# Fitting a nanobody to succinate dehydrogenase assembly factor 2

A helical tryptophan, with its broad aromatic ring, is the most distinctive residue of this site on succinate dehydrogenase assembly factor 2 from Algiphilus. Every structure and binding outcome described here is computed rather than measured.

Target sequence: MRRYTGRMTDTSIPRELRWRLRRGMKELDLVLTRWAEDCYAEASDESRQAFHALLDQEDPDLWSWLMGYRPPPPGVIADMIDDLRRYR

Starting nanobody (VHH) sequence: EVQLLESGGGEVQPGGSLRLSCAASGFTISKYITSWYRQAPGKQREWVSTILSGGTTYYAESVKGRFTISRDNAKNTLYLQMSSLRAEDTAVYYCAKIDLAFIINSERYASWGQGTLVTVKP

In silico complex, binder last:
Amino acid sequence: MRRYTGRMTDTSIPRELRWRLRRGMKELDLVLTRWAEDCYAEASDESRQAFHALLDQEDPDLWSWLMGYRPPPPGVIADMIDDLRRYR
Amino acid sequence: EVQLLESGGGEVQPGGSLRLSCAASGFTISKYITSWYRQAPGKQREWVSTILSGGTTYYAESVKGRFTISRDNAKNTLYLQMSSLRAEDTAVYYCAKIDLAFIINSERYASWGQGTLVTVKP
């Protein structure tokens, strides 16, 4: 069931990204950090930019989109939410 | 072993109130996401409300302002206070423990109670 094995977690993401992942909402931080540590380094530039755009959004919106309570805005945000929702 | 036991359902008139309870065992309710769902006859189960481990709450638009989710950590119990009840609120209400490892289709991977019936007379 593993999408990804053998990756070093802390050294594979930029320091600035680590700071942005510390948003203070435990459940959201867990979901976002898990994807970033496993996927960010190997993601395309387009996907990395989409992840940063996602991080610019407010926590209540992010959570509602991730849980499926409300649809995200179409485009790069929606695509990134879909990726996060499928990642385990 | 995770167990969830709903209670407090019954018959009410339109505009009435009920408080549902969900007694949890096998886990500490304040450490997990817990939610209420409901299923009307012949319909798919729908999300009603969620409370996060830190206490933040979310509500479906159809119940916002009428329902309040809460918990009593000492009793390990989740509550749903329902007011201004309408006929469309008639359903079996379920509480659920949500597993963050499976965000997509989180309903599929949740631990569920047996449900408690709420009937709002037309």
């Amino acid at each position: 069931m593993r999408r990804y094995t053998g990756r070093m977690t802390d050294t594979s993401i930029p320091r600035e990204l680590r700071w942005r992942l510390r948003r203070g909402m435990k459940e959201l931080d867990l979901v976002l950090t898990r994807w970033a540590e496993d996927c960010y380094a190997e993601a395309s530039d387009e996907s990395r930019q989409a992840f940063h755009a996602l991080l610019d959004q407010e926590d209540p919106d992010l959570w509602s989109w991730l849980m499926g309570y409300r649809p995200p805005p179409p485009g790069v945000i929606a695509d990134m939410i879909d990726d996060l929702r499928r990642y385990r | 072993e995770v167990q969830l036991l709903e209670s407090g359902g019954g018959e009410v008139q339109p505009g009435g109130s009920l408080r549902l309870s969900c007694a949890a065992s096998g886990f500490t309710i304040s450490k997990y996401i817990t939610s209420w769902y409901r299923q009307a006859p012949g319909k798919q189960r729908e999300w009603v409300s969620t409370i996060l481990s830190g206490g933040t709450t979310y509500y479906a638009e159809s119940v916002k302002g009428r329902f309040t989710i809460s918990r009593d950590n000492a009793k390990n119990t989740l509550y749903l206070q329902m007011s201004s009840l309408r006929a469309e609120d008639t359903a079996v209400y379920y509480c659920a423990k949500i597993d963050l490892a499976f965000i997509i289709n989180s309903e599929r991977y949740a631990s569920w109670g047996q449900g408690t019936l709420v009937t709002v007379k037309p």

Numbering runs sequentially along each chain and follows no antibody scheme. At the start, target Trp63 meets all three binding loops: Ile33 of CDR1, Leu52 and Tyr58 of CDR2, and Leu100 of CDR3. Binder Ser53 hydrogen-bonds to target Glu27, and binder Thr50 to target Tyr69. Each variant mutates the binder and is compared with the parent sequence, meaning the best design so far.

## Variant 1

Q: What does p.Tyr58Ile + p.Phe102Asp + p.Tyr109Met do?

A: It gives a poorer predicted binder. In the parent sequence, Tyr58 rests against target Trp63 and Tyr69, while Phe102 and Tyr109 of CDR3 graze target Arg88. With all three rings removed, the nanobody cannot be placed reliably, and no single mutation can be blamed.

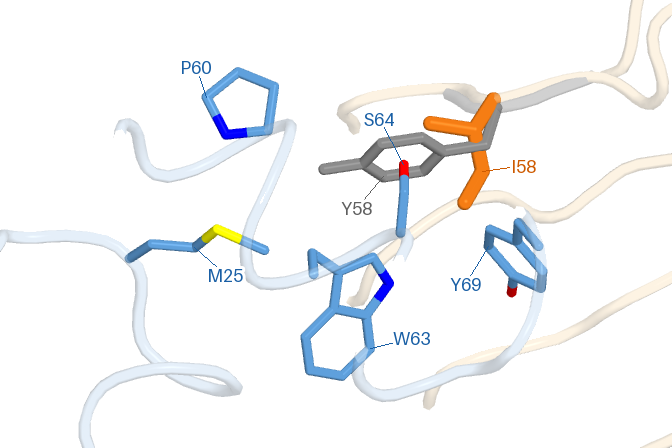
p.Tyr58Ile is overlaid on the parent pose near target Trp63 and Tyr69, with the old side chain gray, the new one orange and target residues blue. The close-ups each come from a single predicted structure, whose polar contacts are dashed; a bond that most other predictions lack is treated as absent in the text.

## Variant 2

Q: How does p.Tyr58Leu fare?

A: This variant is a poorer predicted binder, with an uncertain pose. Leucine is hydrophobic but lacks the flat ring that lies against target Trp63 and Tyr69, packing on which this particular parent sequence may depend.

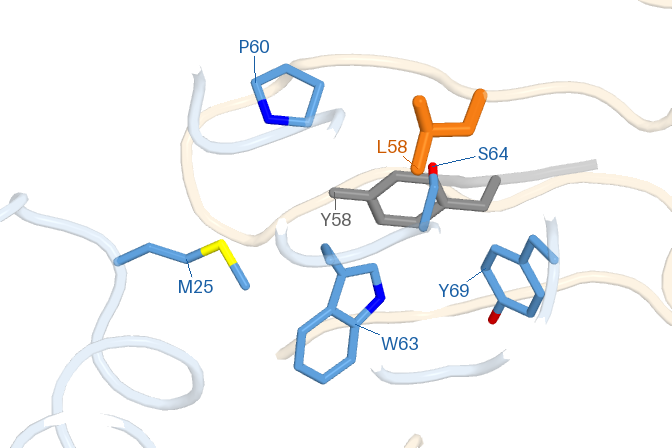
p.Tyr58Leu is shown with target Pro60, Trp63 and Tyr69.

## Variant 3

Q: What follows from p.Tyr109Arg?

A: A poorer predicted binder results. A flexible, positive side chain replaces a ring that just brushes target Arg88. Repulsion between the arginines is plausible, but there is no dependable structure in which to check it.

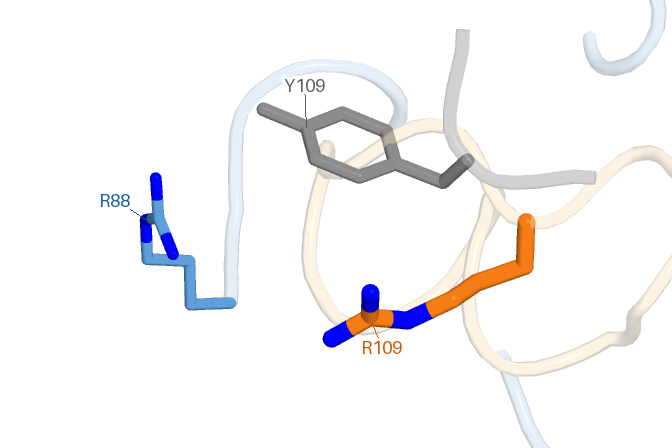
p.Tyr109Arg appears beside target Arg88.

## Variant 4

Q: How does p.Ile33Val + p.Thr56Asp compare?

A: It is a better predicted binder and becomes the parent sequence. Binder Ile33 touches target Glu27 and Trp63, whereas valine, one carbon smaller, keeps only the Glu27 contact. Position 56 in CDR2 has no consistent partner before or after. The smaller side chain may ease crowding, though this variant cannot separate the two mutations.

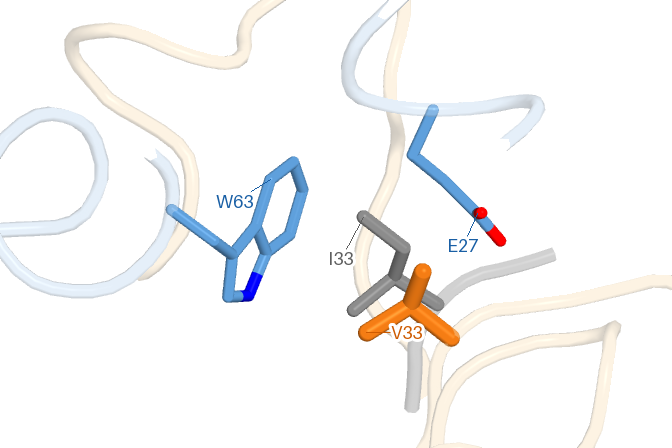
p.Ile33Val is drawn with target Glu27 and Trp63.

## Variant 5

Q: What happens with p.Ile98Leu + p.Ser106Asn?

A: The pair makes a poorer predicted binder and is dropped. Both original CDR3 residues only skim target Met67. One mutation moves a branch point and the other swaps a hydroxyl for an amide. The variant has no reliable pose, and such light contacts do not explain the loss.

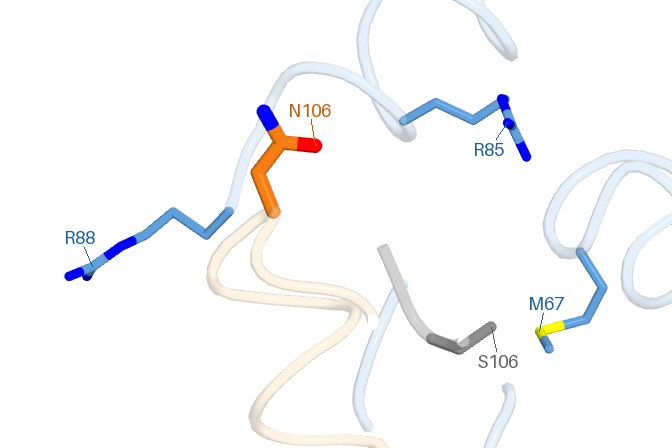
p.Ser106Asn is overlaid on the parent pose near target Met67, Arg85 and Arg88.

## Variant 6

Q: What is the effect of p.Ser35Tyr + p.Leu52Met + p.Ile104Phe?

A: The result is a far poorer predicted binder. Beforehand, Ser35 of CDR1 grazes target Tyr69, Leu52 of CDR2 sits against target Met25 and Trp63, and Ile104 of CDR3 meets target Arg85. Each replacement is longer or bulkier, so crowding is possible, but the variant's placement is too uncertain to show where.

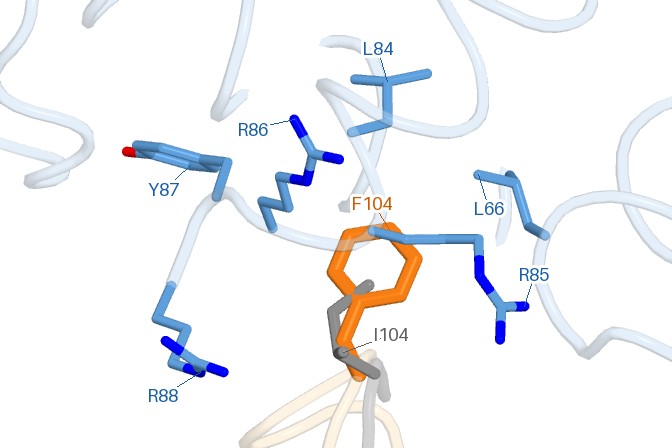
p.Ile104Phe is shown near target Leu66, Arg85 and Arg88.

## Variant 7

Q: What does p.Leu52Trp do?

A: It yields a much poorer predicted binder, for which no convincing pose emerges. Leucine supplies a compact hydrophobic contact with target Met25 and Trp63. Tryptophan is also hydrophobic, but its rigid double ring probably needs more room than this spot offers.

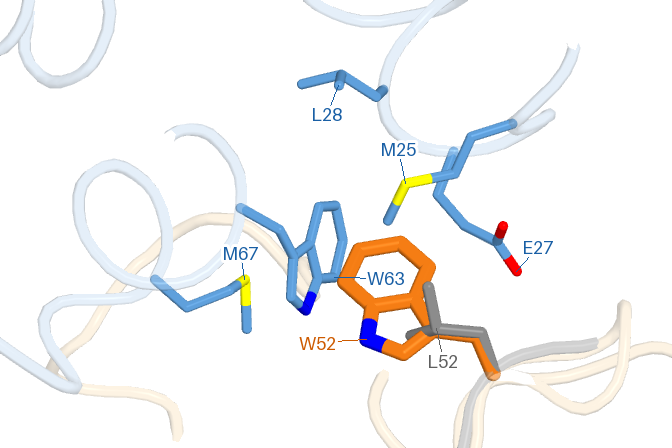
p.Leu52Trp is overlaid on the parent pose among target Met25, Glu27 and Trp63.

## Variant 8

Q: How does p.Tyr58Leu fare in a parent sequence carrying Val33 and Asp56?

A: Here it gives a better predicted binder and is carried forward. Tyrosine contacts target Met25, Pro60 and Trp63, while leucine keeps only Pro60, and the nanobody shifts. Binder Thr50 loses its hydrogen bond and packing with target Tyr69, and binder Ser53 loses its backbone hydrogen bond to target Glu27.

In exchange, framework Tyr37 hydrogen-bonds to target Tyr69, binder Val33 gains a backbone hydrogen bond to target Glu27, and binder Leu52 reaches target Asp59. The contrast with variant 2 suggests that Val33, Asp56 or both make this arrangement accessible: a mutation's value depends on the sequence around it.

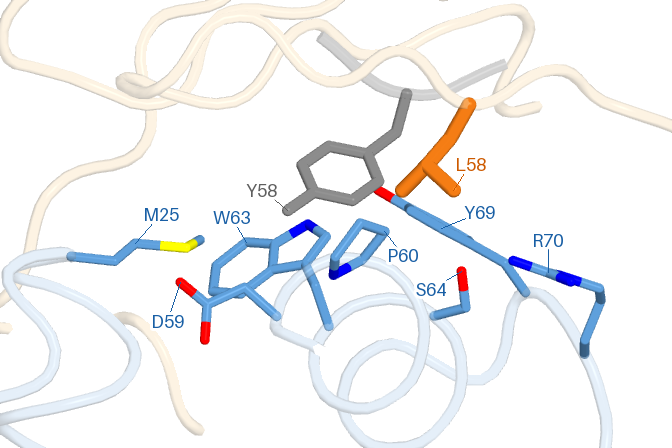
p.Tyr58Leu appears with target Met25, Asp59, Pro60, Trp63 and Tyr69.

## Variant 9

Q: What comes of p.Val33Trp + p.Leu100Glu?

A: This is a far poorer predicted binder, and its position on the target is unresolved. Binder Val33 fits against target Glu27 and Trp63, where tryptophan may be too large to preserve the backbone hydrogen bond. Binder Leu100 lies along target Lys26 and Glu27, so a glutamate there could be repelled by Glu27 despite the nearby lysine. Either mutation could be responsible.

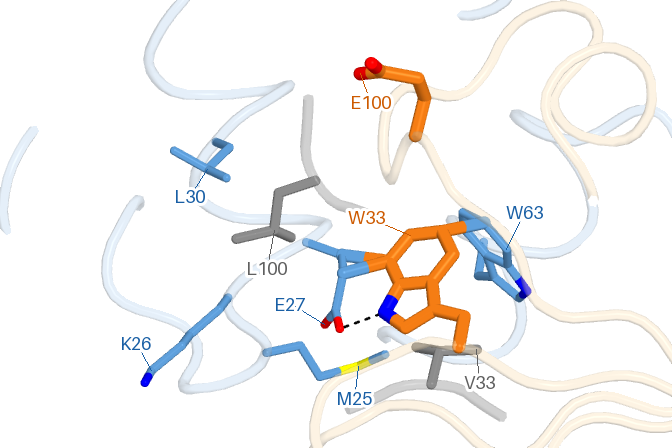
p.Val33Trp + p.Leu100Glu is drawn with target Lys26, Glu27 and Trp63.

## Variant 10

Q: How does p.Leu58Tyr + p.Tyr109Met compare?

A: Together they make a much poorer predicted binder. The restored Tyr58 reaches target Trp63 and Tyr69 as well as Pro60, while Met109 loses the packing that tyrosine now has with target Met67. The nanobody shifts, trading its Val33 and Tyr37 hydrogen bonds for the earlier ones through Thr50 and Ser53. More contacts at one position evidently need not help the whole interface, although the loss at 109 may contribute too.

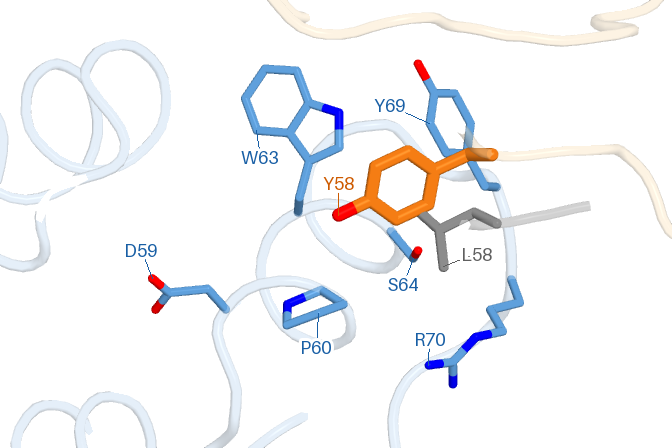
p.Leu58Tyr is shown beside target Pro60, Trp63 and Tyr69.

## Variant 11

Q: What happens with p.Ile104Lys?

A: The variant is a poorer predicted binder. Isoleucine packs against target Arg88, but lysine hardly reaches it, and a new contact between binder Tyr32 and target Lys26 does not compensate. A positive charge probably suits this arginine-rich edge less well than a small hydrophobic group.

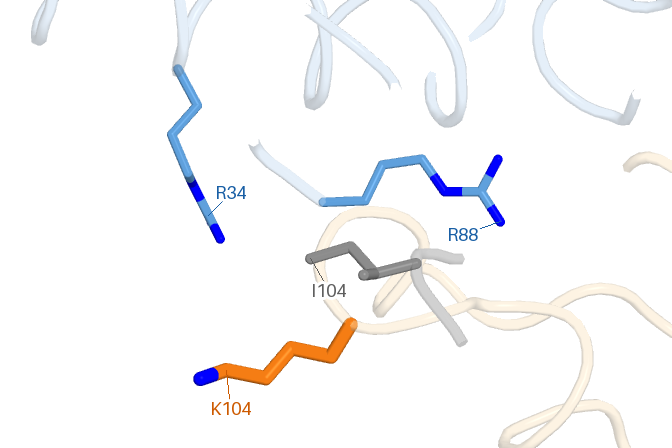
p.Ile104Lys appears with target Arg34 and Arg88.

## Variant 12

Q: What does the reversion p.Val33Ile do?

A: It produces a poorer predicted binder, so valine stays. Isoleucine keeps the packing with target Glu27 and Trp63 and adds Met25, but loses the backbone hydrogen bond to Glu27. Binder Leu52 also leaves target Asp59, while binder Ile104 gains target Arg34. The extra carbon may hold CDR1 away from its hydrogen-bonding position.

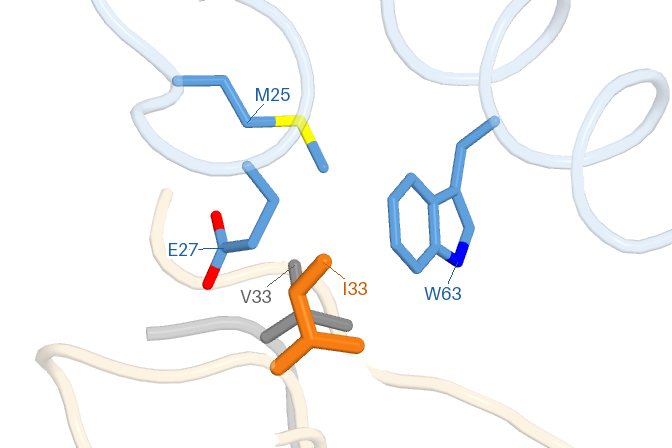
p.Val33Ile is drawn among target Met25, Glu27 and Trp63.

## Variant 13

Q: How does p.Tyr32Arg + p.Ser53Met + p.Ile104Asp fare?

A: A poorer predicted binder emerges. In CDR1, Tyr32 only brushes target Lys26 and Glu27; arginine forms a salt bridge with the glutamate but also approaches the positive lysine. Binder Met53, like serine, merely grazes target Gly24 and Met25, and binder Asp104 loses contact with target Arg88 despite their opposite charges.

The pose shifts as well. Binder Leu52, Leu58 and Leu100 let go of target Asp59, Pro60 and Glu27 respectively, while new packing forms on target Trp63 and Val31. The salt bridge apparently cannot offset the combined costs.

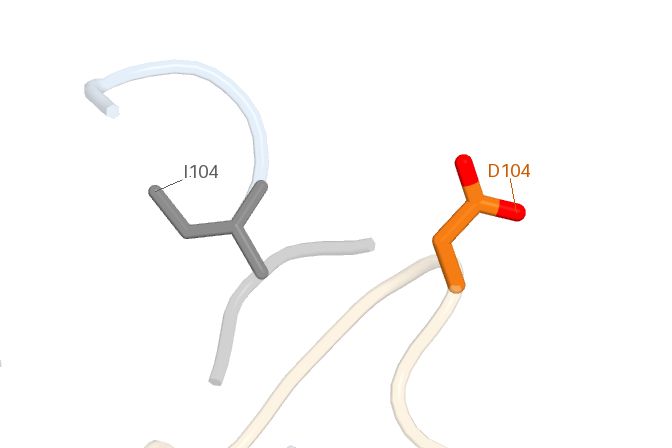
p.Ile104Asp is shown with the parent overlaid on the new pose and no target residue near enough to draw.

## Variant 14

Q: What is the effect of p.Lys31Asp + p.Ile104Val + p.Asn105Phe?

A: The combination is a better predicted binder and becomes the parent sequence. In CDR3, Asn105 has no steady partner, whereas phenylalanine settles against target Val31, Trp63, Leu66 and Met67. Covering this hydrophobic patch is the likeliest source of the gain, though the mutation is not tested alone. Binder Val104 has less contact with target Arg88 than isoleucine does. Position 31 in CDR1 still only skims target Lys26, but now carries a complementary charge.

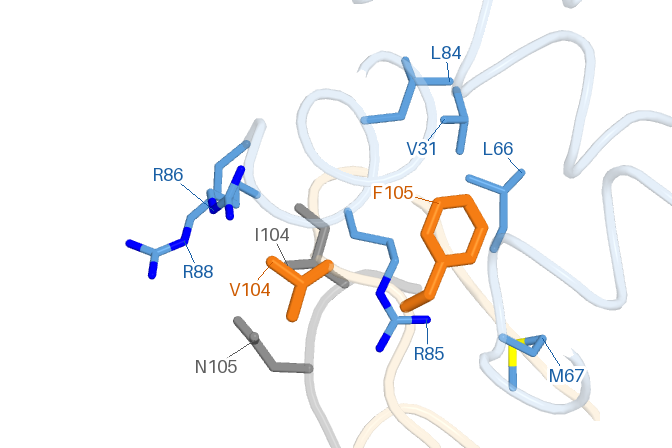
p.Ile104Val + p.Asn105Phe appears near target Val31, Leu66, Met67 and Arg88, with the parent overlaid on the new pose.

## Variant 15

Q: What follows from p.Ile98Leu alone?

A: Leucine makes this a poorer predicted binder. Binder Ile98 now packs against target Trp63, while its replacement makes only glancing contact with target Trp63 and Met67. The two side chains are isomers, so the position of the branch probably decides the fit.

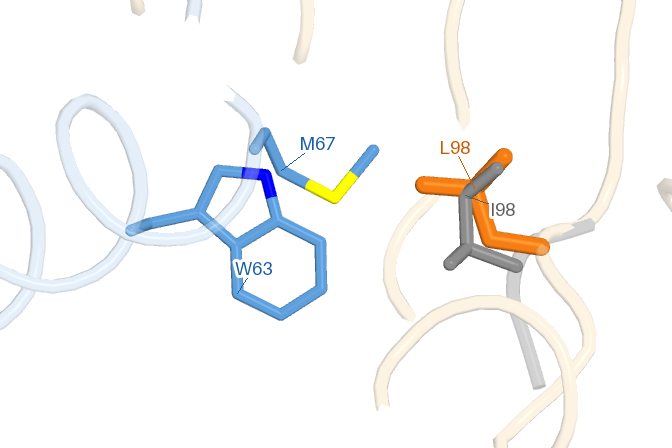
p.Ile98Leu is shown with target Trp63 and Met67.

## Variant 16

Q: What comes of p.Leu58Tyr + p.Phe105Asn?

A: The double reversion is a far poorer predicted binder. Binder Asn105 gives up the whole hydrophobic patch, while binder Tyr58 adds target Trp63 to its Pro60 contact. As in variant 10, the nanobody shifts and its hydrogen bonds pass from Val33 and Tyr37 to Thr50 and Ser53. This repetition suggests that position 58 steers the pose, though its share of the loss is unknown.

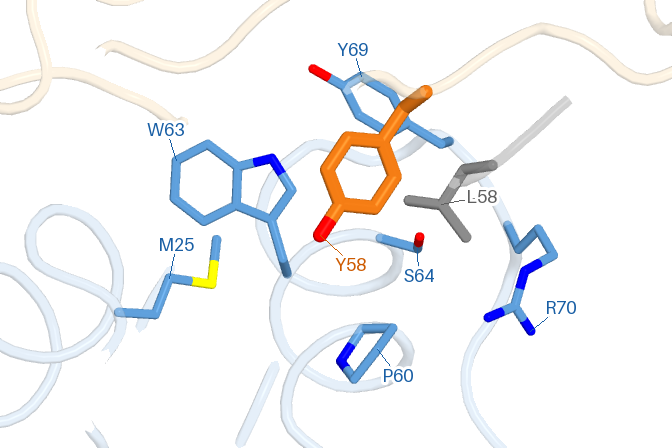
p.Leu58Tyr is drawn near target Pro60, Trp63 and Tyr69.

## Variant 17

Q: How does p.Phe102Asp + p.Ile103Met compare?

A: It is a poorer predicted binder. In CDR3, position 102 has no stable contact either way. Binder Ile103 just reaches target Arg34, whereas the longer methionine lies against target Leu30, Val31 and Arg34. Binder Asp31 gains a backbone hydrogen bond to target Lys26, and binder Leu58 meets target Ser64. However, binder Val33 loses both its hydrogen bond and its packing with target Glu27, which may outweigh those additions.

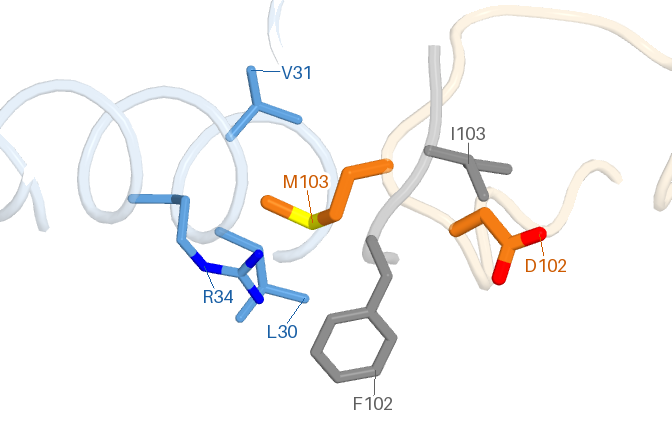
p.Phe102Asp + p.Ile103Met appears with target Leu30, Val31 and Arg34.

## The resulting design

Variant 14 is the best overall, carrying p.Lys31Asp + p.Ile33Val + p.Thr56Asp + p.Tyr58Leu + p.Ile104Val + p.Asn105Phe. It is a far better predicted binder than the starting nanobody, and its interface is modelled with moderate confidence.

Final sequence: EVQLLESGGGEVQPGGSLRLSCAASGFTISDYVTSWYRQAPGKQREWVSTILSGGDTLYAESVKGRFTISRDNAKNTLYLQMSSLRAEDTAVYYCAKIDLAFIVFSERYASWGQGTLVTVKP

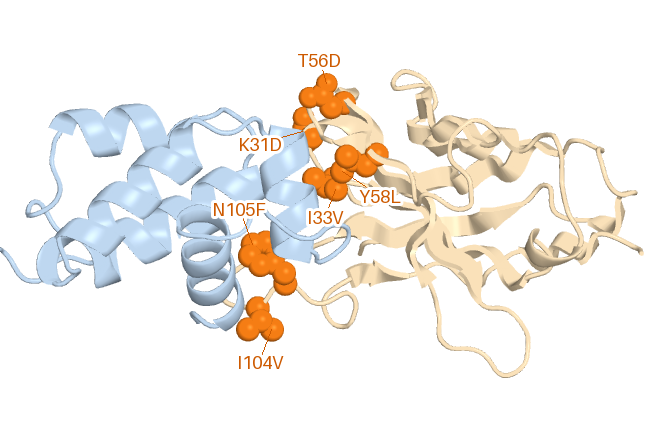
The final complex is shown with the target pale blue, the binder pale orange and the side chains that differ from the start as orange spheres.

## What this target wants from a binder

The predictions favor closely fitted hydrophobic side chains around target Trp63, supplied by binder Val33, Leu52, Ile98 and Phe105. Shape matters: valine is preferred to isoleucine at 33, and isoleucine to leucine at 98. An aromatic ring at 105 appears useful because it also covers target Val31, Leu66 and Met67.

With Val33 and Asp56 present, they favor leucine at binder position 58, resting on target Pro60. In that pose, binder Val33 makes a backbone hydrogen bond to target Glu27, and framework Tyr37 and Trp47 hydrogen-bond to target Tyr69.

They disfavor tryptophan at binder position 52 and positive charge at 104 or 109, near target Arg88. Tryptophan at 33 and glutamate at 100 are also suspect, though tested only together. Throughout the later variants, the predictions favor preserving the Val33 and Tyr37 hydrogen bonds over adding packing that displaces them.